Side-chain substitutions in a minibinder against YgiN

The target is the quinol monooxygenase YgiN from Flavobacterium.

Target sequence: MNKTINLRVKRDVDRDIELKILKLKGSLITKGYTEIIHIADENEDFYLNSFSTSPDHKKEAEDFILDYISNNNLADTITLVSTKN

Starting binder sequence: SRRERDRRFRKLFRKKLLEIKKEYPKIPLEEEDIQDLIEAYASGESLEIFRRVIKRLRERHKRVYPGEPLDEDELQEFMGTIVDAYDVVMRLL

Structure prediction before any mutation:
Amino acid sequence: MNKTINLRVKRDVDRDIELKILKLKGSLITKGYTEIIHIADENEDFYLNSFSTSPDHKKEAEDFILDYISNNNLADTITLVSTKN
Amino acid sequence: SRRERDRRFRKLFRKKLLEIKKEYPKIPLEEEDIQDLIEAYASGESLEIFRRVIKRLRERHKRVYPGEPLDEDELQEFMGTIVDAYDVVMRLL
Repeated sequence: MNKTINLRVKRDVDRDIELKILKLKGSLITKGYTEIIHIADENEDFYLNSFSTSPDHKKEAEDFILDYISNNNLADTITLVSTKN
Repeated sequence: SRRERDRRFRKLFRKKLLEIKKEYPKIPLEEEDIQDLIEAYASGESLEIFRRVIKRLRERHKRVYPGEPLDEDELQEFMGTIVDAYDVVMRLL
């Protein structure tokens, strides 16, 4: 049974931030956590990005995302949304 | 029809992949890879195909640019751009 990971991503960021977002998404693919990331409008300021991964990968993927946010100073741009059940 | 939507998807996504290839000239994306990516997304059976494409891109980079390390950050941006292009194309259908 797959697990869902959700990211809130700020809209209309400058190019440097956009490239860091693209790099995060590409890293999720190259690490094998997912191949599809769905993007929905959440509101005027944010997108909701979501993907499914295996239960074995969920903790690892979340830790990677949190480390990436921290190392690239993206706390105002990307939030890992808690939807654990 | 479903056949017409599939044809439109493949045409539009191919166009996006060719644009992305131009944006990332050091990533040696070739026709074989383009066809594999189109089929992976069209069929929804994709994770092994992505792995094969990435492995092939790394190997091809070594042949085309001997002695130059592949920029892994650029590869990751490239892959993220492809993922976003898929979503853009699906919204146009």

All structures and binding outcomes here are computed predictions, not laboratory measurements.

The first trial makes Y86M in the binder's helix 4, where the tyrosine rests against target I36. The binder's predicted grip stays about as it was, so the starting design remains the current lead. Methionine also reaches I36, which suggests that this hydrophobic contact does not need an aromatic ring.

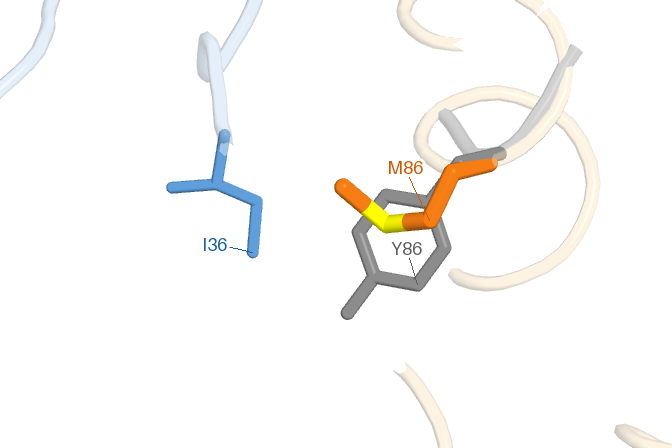
Y86M beside target I36, with the old side chain in gray, the new one in orange and target residues in blue. These views use one predicted model apiece and draw its polar contacts as dashes; the discussion ignores those that don't recur across predictions.

S46R replaces a loop serine that touches target E35 and hydrogen-bonds to it. The variant is modelled as about as effective a binder as the current lead, and is set aside. Arginine lies against target E35 and I36 without the hydrogen bond, and binder R91 loses its bond to the backbone of target I39. The added contact may offset these losses.

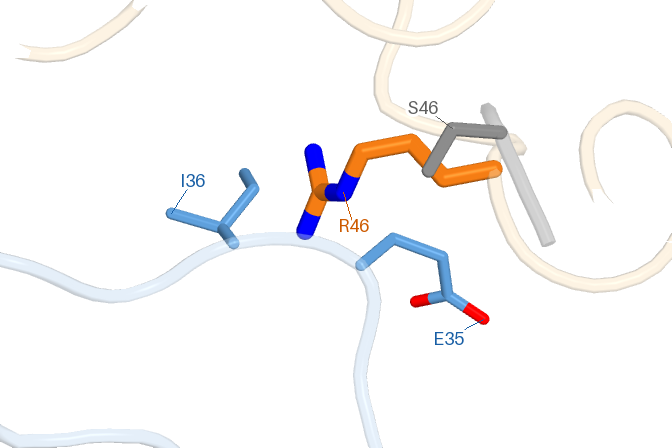
S46R with target E35 and I36.

Next is L47Y, at a helix 3 leucine that contacts target G32 and E35. The prediction is essentially no change, and leucine stays. Tyrosine keeps only the E35 contact, so neither the extra bulk nor the contact with G32 appears to matter much.

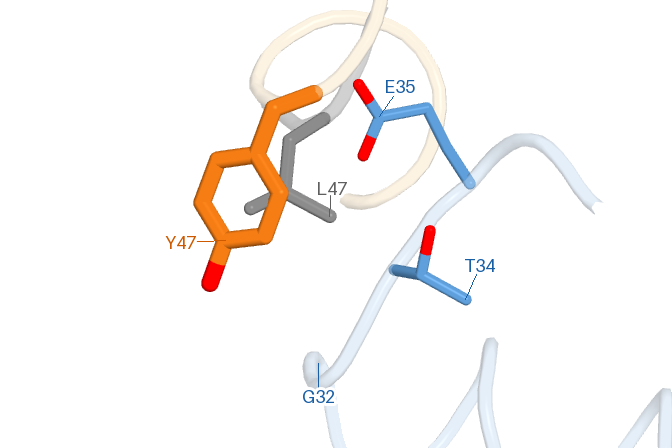
L47Y with target G32, T34 and E35.

The binder is then altered by D87V, at a helix 4 aspartate lying against target I39. Its computed hold is much the same, and the substitution is dropped. Valine also touches I39, while binder S46 stops packing against target E35. Simply making this position hydrophobic seems to add nothing.

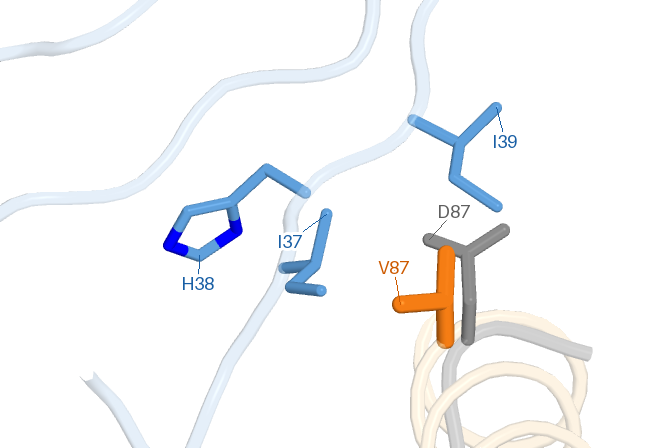
D87V with target I37, H38 and I39.

G80K puts a lysine in helix 4, where the glycine only grazes target L22, K25 and G26. This variant is predicted to be a far weaker binder than the current lead, and it cannot be placed on the target with confidence. Glycine has no side chain, so a likely explanation is that the binder and target helices pass too closely here to admit a lysine.

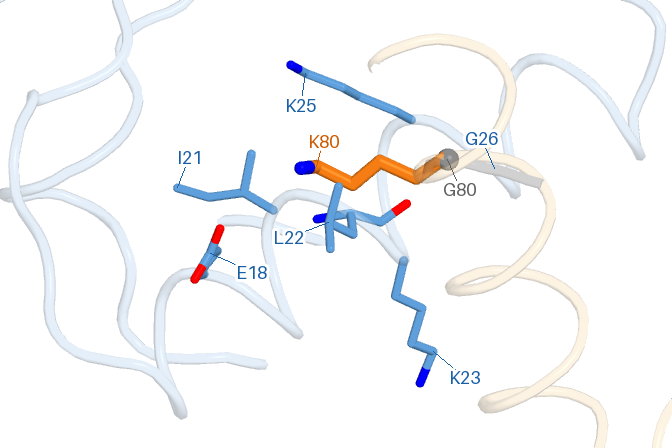
G80K laid onto the earlier design's pose, with target residues including L22, K25 and G26.

L75F changes a helix 4 leucine that has no consistent contact with the target. The prediction is an improvement, and this variant becomes the current lead. Phenylalanine reaches target T30. Its binder neighbour Q76 also shifts, trading its earlier contacts with target S27 for a hydrogen bond to the S27 backbone, and both touching and hydrogen-bonding to T30. The larger ring probably spans a gap that leucine could not, and the rearranged glutamine may add to the gain.

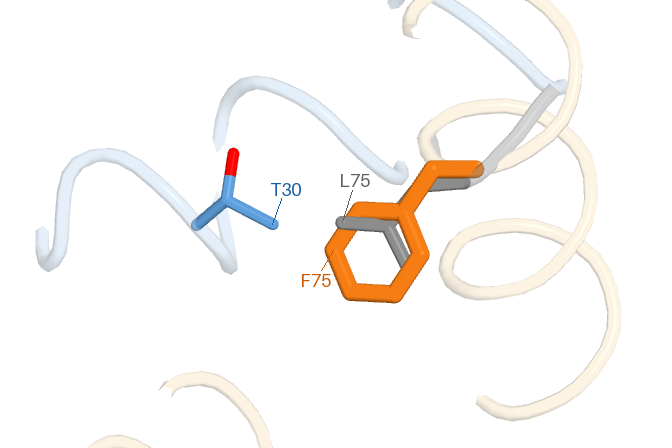
L75F with target T30.

With F75 in place, E77F replaces a helix 4 glutamate that lies against target L19 and K23. The modelled grip loosens greatly. Phenylalanine keeps both contacts and adds target L22, and binder M79 meets target I29. However, binder Q76 reverts to its earlier bonding with target S27 and loses its hydrogen bond to target T30, while binder I54 also leaves T30. The ring may gain local packing at the price of unsettling the nearby interface, and it removes a negative charge beside K23.

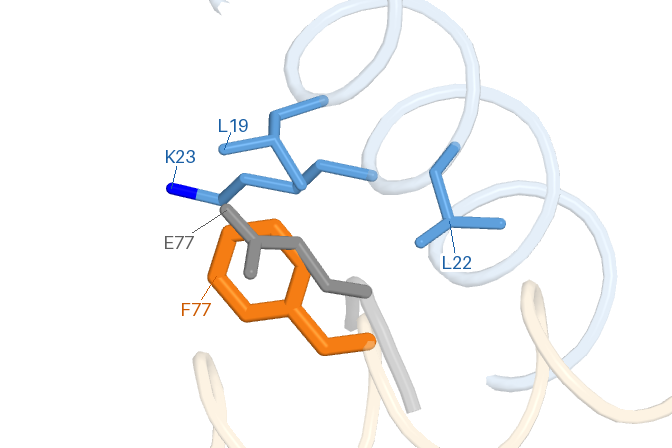
E77F with target L19, L22 and K23.

R91Q shortens a helix 4 arginine that hydrogen-bonds to the backbone of target I39. The variant is expected to bind about as well as the current lead, which keeps its arginine. Glutamine makes the same bond, so a neutral donor appears sufficient in this setting.

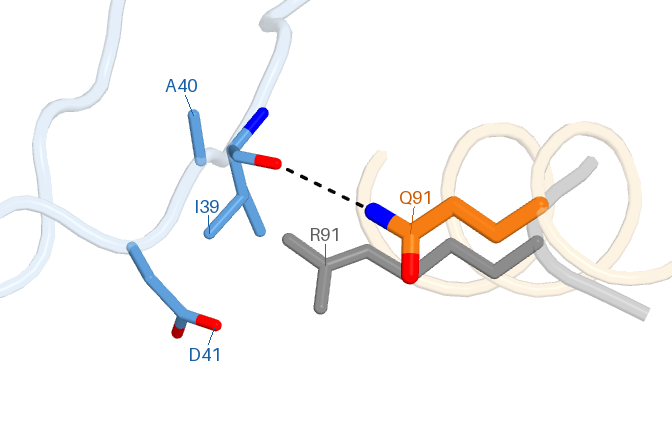
R91Q with target I39, A40 and D41.

E77M returns to the binder glutamate beside target L19 and K23. The computed result is a regression from the current lead. Methionine preserves both contacts and binder Q76 gains one with target S27, so the contacts alone do not explain the loss. Both methionine and phenylalanine remove a negative charge near K23, which suggests that the glutamate helps electrostatically even without a salt bridge.

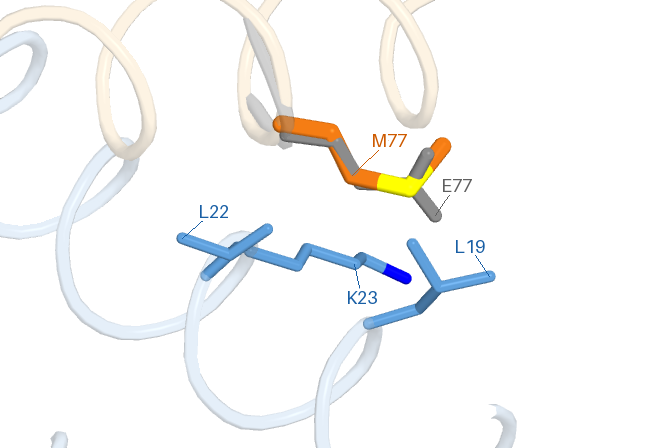
E77M with target L19, L22 and K23.

D6R reverses a charge in the binder's helix 1, at a position with no lasting target contact. The predicted grip is about unchanged, and aspartate stays. Arginine finds no steady partner on the target either, as expected for a position away from the interface.

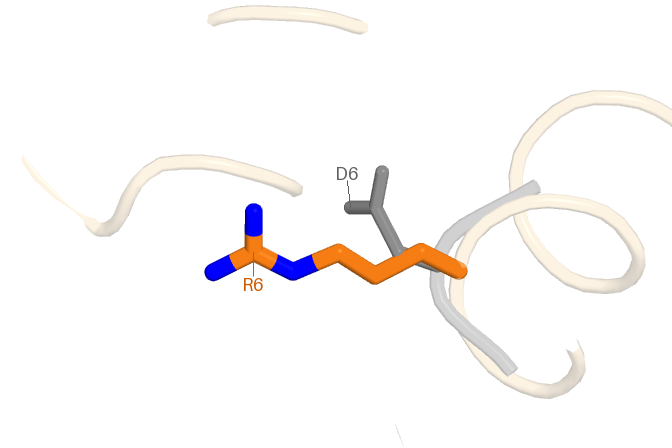
D6R, with no target residue near enough to be drawn.

E45K reverses the charge of a loop glutamate that touches target I36 in the current lead. The variant is modelled as a roughly equal binder and is not kept. Lysine makes no stable target contact, and binder L47 loses touch with target E35. These contacts apparently contribute little.

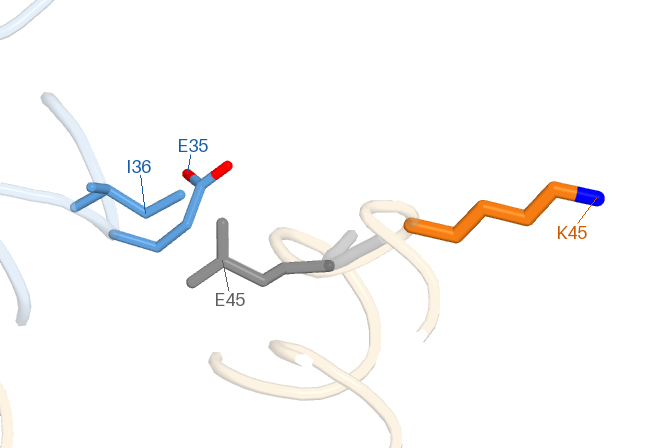
E45K with target E35 and I36.

Next comes G80W, at the binder glycine that skims target L22, K25 and G26. The prediction is a large step down from the current lead, with no reliable bound arrangement. An uncharged aromatic side chain fares as poorly as lysine, which points to crowding more than to charge repulsion.

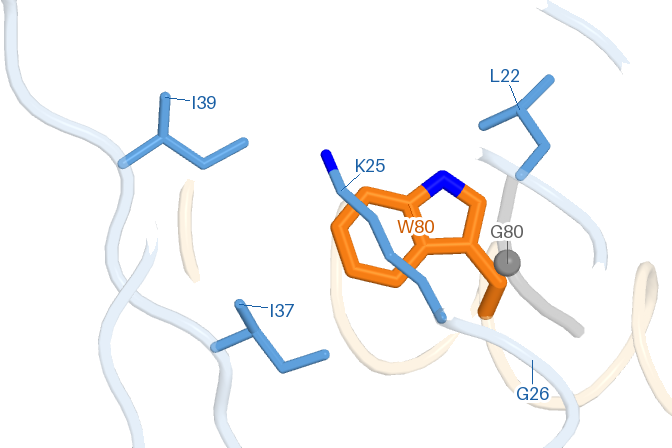
G80W with target L22, K25, G26, I37 and I39.

D87N changes an aspartate that, in the current lead, touches target I39 and hydrogen-bonds to its backbone. The binder's predicted grip tightens, and L75F/D87N becomes the current lead. Asparagine hydrogen-bonds to the backbones of both target I37 and I39 and rests against H38 and I39. Elsewhere, binder R91 gains a salt bridge with target D41, and binder Q76 touches target S27.

An amide can both donate and accept hydrogen bonds, matching the carbonyl and NH groups along the exposed edge of a strand, whereas a charged aspartate can only accept. Valine also removed the charge here, in the starting design, and brought no gain. The benefit therefore probably comes from pairing with the backbone.

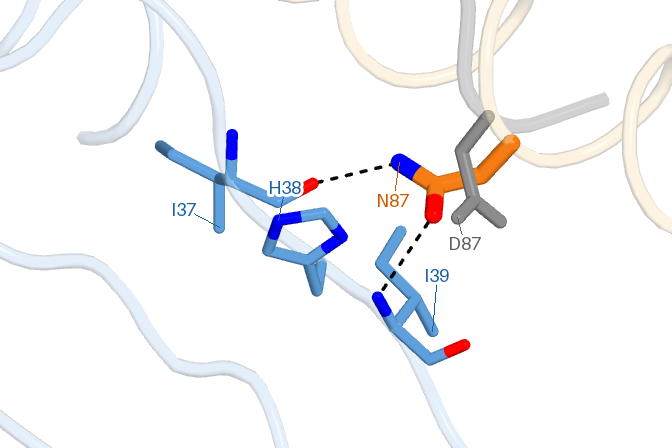
D87N with target I37, H38 and I39.

Q76W replaces the helix 4 glutamine that contacts target K23, G26, S27 and T30 and hydrogen-bonds to T30 and the S27 backbone. The variant is computed to be a weaker binder than the current lead. Tryptophan spreads over target K23, S27, T30, K31 and F64 but makes neither hydrogen bond. Binder L47 and F50 gain contacts, while binder E77 loses target K23 and binder E23 loses a salt bridge with target R15. Broader packing seems a poor exchange for well-placed polar interactions.

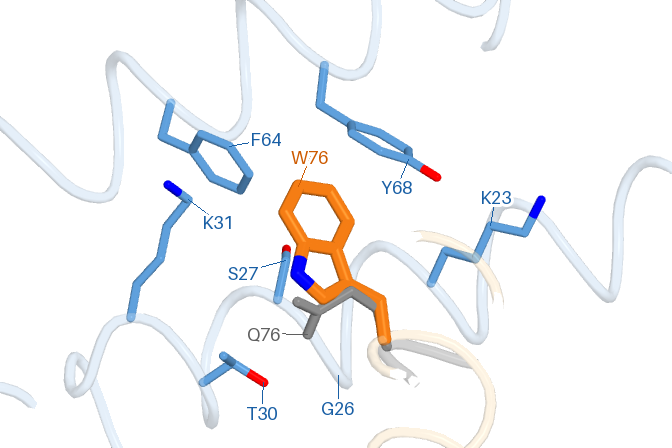
Q76W with target residues including K23, S27, T30, K31 and F64.

D73L removes a helix 4 aspartate that sits against target K23 and forms a salt bridge with it. The prediction is a setback relative to the current lead. Leucine still touches the lysine but cannot pair with its charge. Binder E77 gains a contact with target L22, and the bridge from binder E23 to target R15 is again lost. As at binder position 77, an acid appears to suit the surroundings of K23 better than a hydrophobic residue.

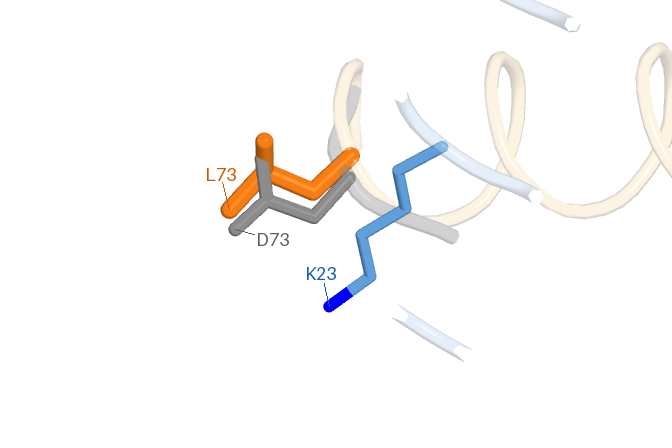
D73L with target K23.

The binder is next altered by F50I, at a helix 3 phenylalanine that leans on target E35. Its modelled grip tightens greatly, and F50I/L75F/D87N becomes the current lead. Isoleucine keeps the E35 contact, and the differences appear around it. Binder R51 now lies against E35 and forms a salt bridge with it, and binder M79 reaches target T30, although binder R91 loses its bond to the target I39 backbone. The smaller side chain plausibly makes room for R51 and E35 to pair, so the benefit may be largely indirect.

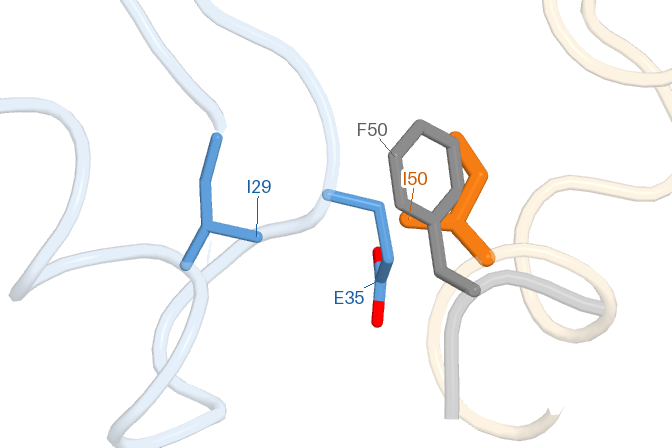
F50I with target I29 and E35.

G80Y places a tyrosine where the binder glycine lightly brushes target L22, K25 and G26. The variant is predicted to bind far more weakly than the current lead. No trustworthy complex emerges, so the gains elsewhere seem unable to make up for a ring at this close approach.

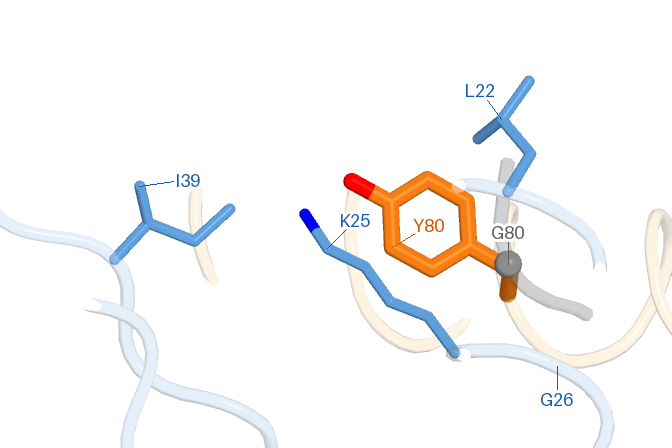
G80Y with target L22, K25, G26 and I39.

G80A adds a methyl group to the same glycine, next to target L22, K25 and G26. The computed outcome is a large regression. Alanine packs against L22 and K25, and the surrounding contacts shift. Binder Q76 and E77 both leave target K23, touching target T30 and L22 respectively, and binder M79 replaces binder I54 against target I29. Even one methyl group appears enough to change how the helix sits, so the new contacts probably reflect crowding.

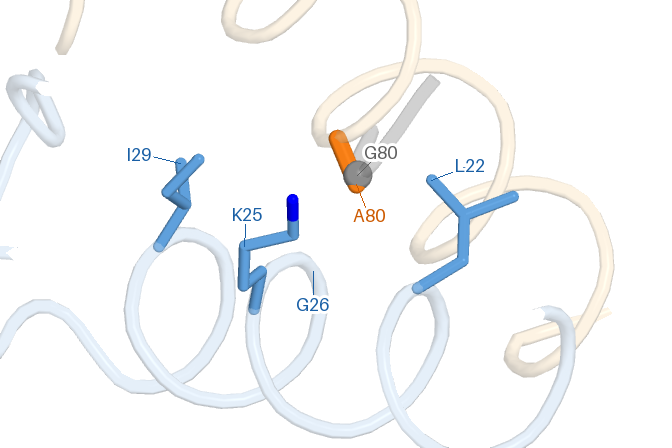
G80A with target L22, K25, G26 and I29.

G80M tries a long, flexible side chain in place of the glycine's faint contact with target L22, K25 and G26. The predicted grip loosens greatly, and the current lead stands. The variant has no dependable placement on the target, which suggests that flexibility cannot compensate for the lack of space.

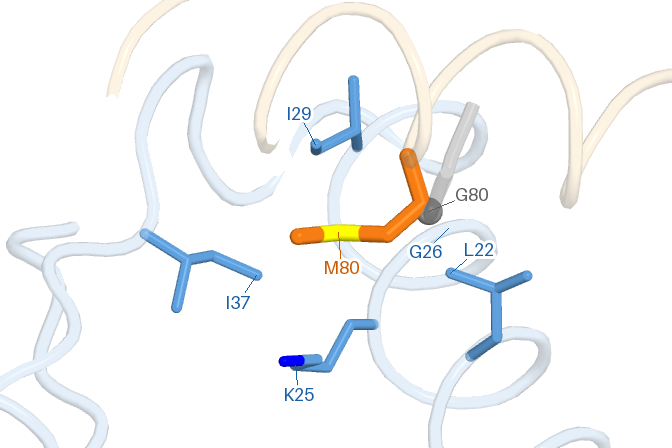
G80M with target L22, K25, G26, I29 and I37.

The best design overall is F50I/L75F/D87N. It is predicted to bind far better than the starting design, and its interface is modelled with confidence.

Final binder sequence: SRRERDRRFRKLFRKKLLEIKKEYPKIPLEEEDIQDLIEAYASGESLEIIRRVIKRLRERHKRVYPGEPLDEDEFQEFMGTIVDAYNVVMRLL

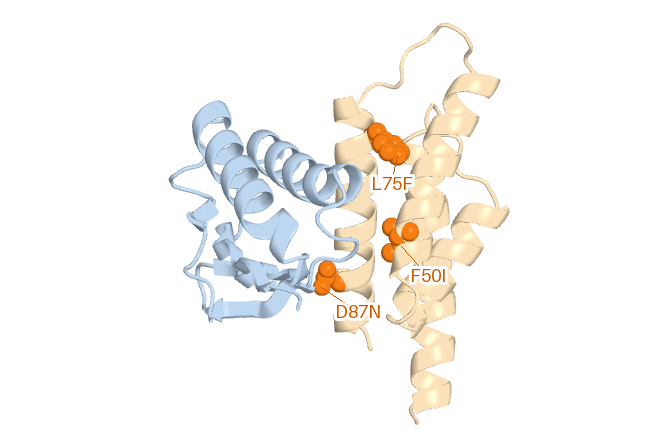
The whole final complex, with the target in pale blue, the binder in pale orange and the substituted side chains I50, F75 and N87 as orange spheres.

The predictions favor a binder that lays helix 4 closely along the target helix bearing L19 to T30 and on to the strand around I39. The strictest preference is for glycine at binder position 80, opposite target L22, K25 and G26, where every replacement tried is far worse. Around it, the favored polar residues each have a matching partner. Acidic binder D73 and E77 sit by target K23, binder Q76 lies against target G26 and S27, and binder N87 pairs its amide with the backbone of target I37 and I39. Salt bridges also join binder D84 to target K25 and binder R91 to target D41, although D84 is untested and glutamine served as well at position 91 before that bridge appeared.

For hydrophobic positions, the predictions favor a size suited to the available space: phenylalanine at binder position 75 to reach target T30, but the smaller isoleucine at position 50, which seems to let binder R51 pair with target E35. Binder Y41, I54, M79 and V83 add packing that these trials do not test, while positions 6, 45, 46, 47 and 86 tolerate the substitutions tried. The changes to avoid are adding a side chain at binder position 80 and trading the polar residues at 73, 76 or 77 for hydrophobic ones, even when the replacement touches more of the target.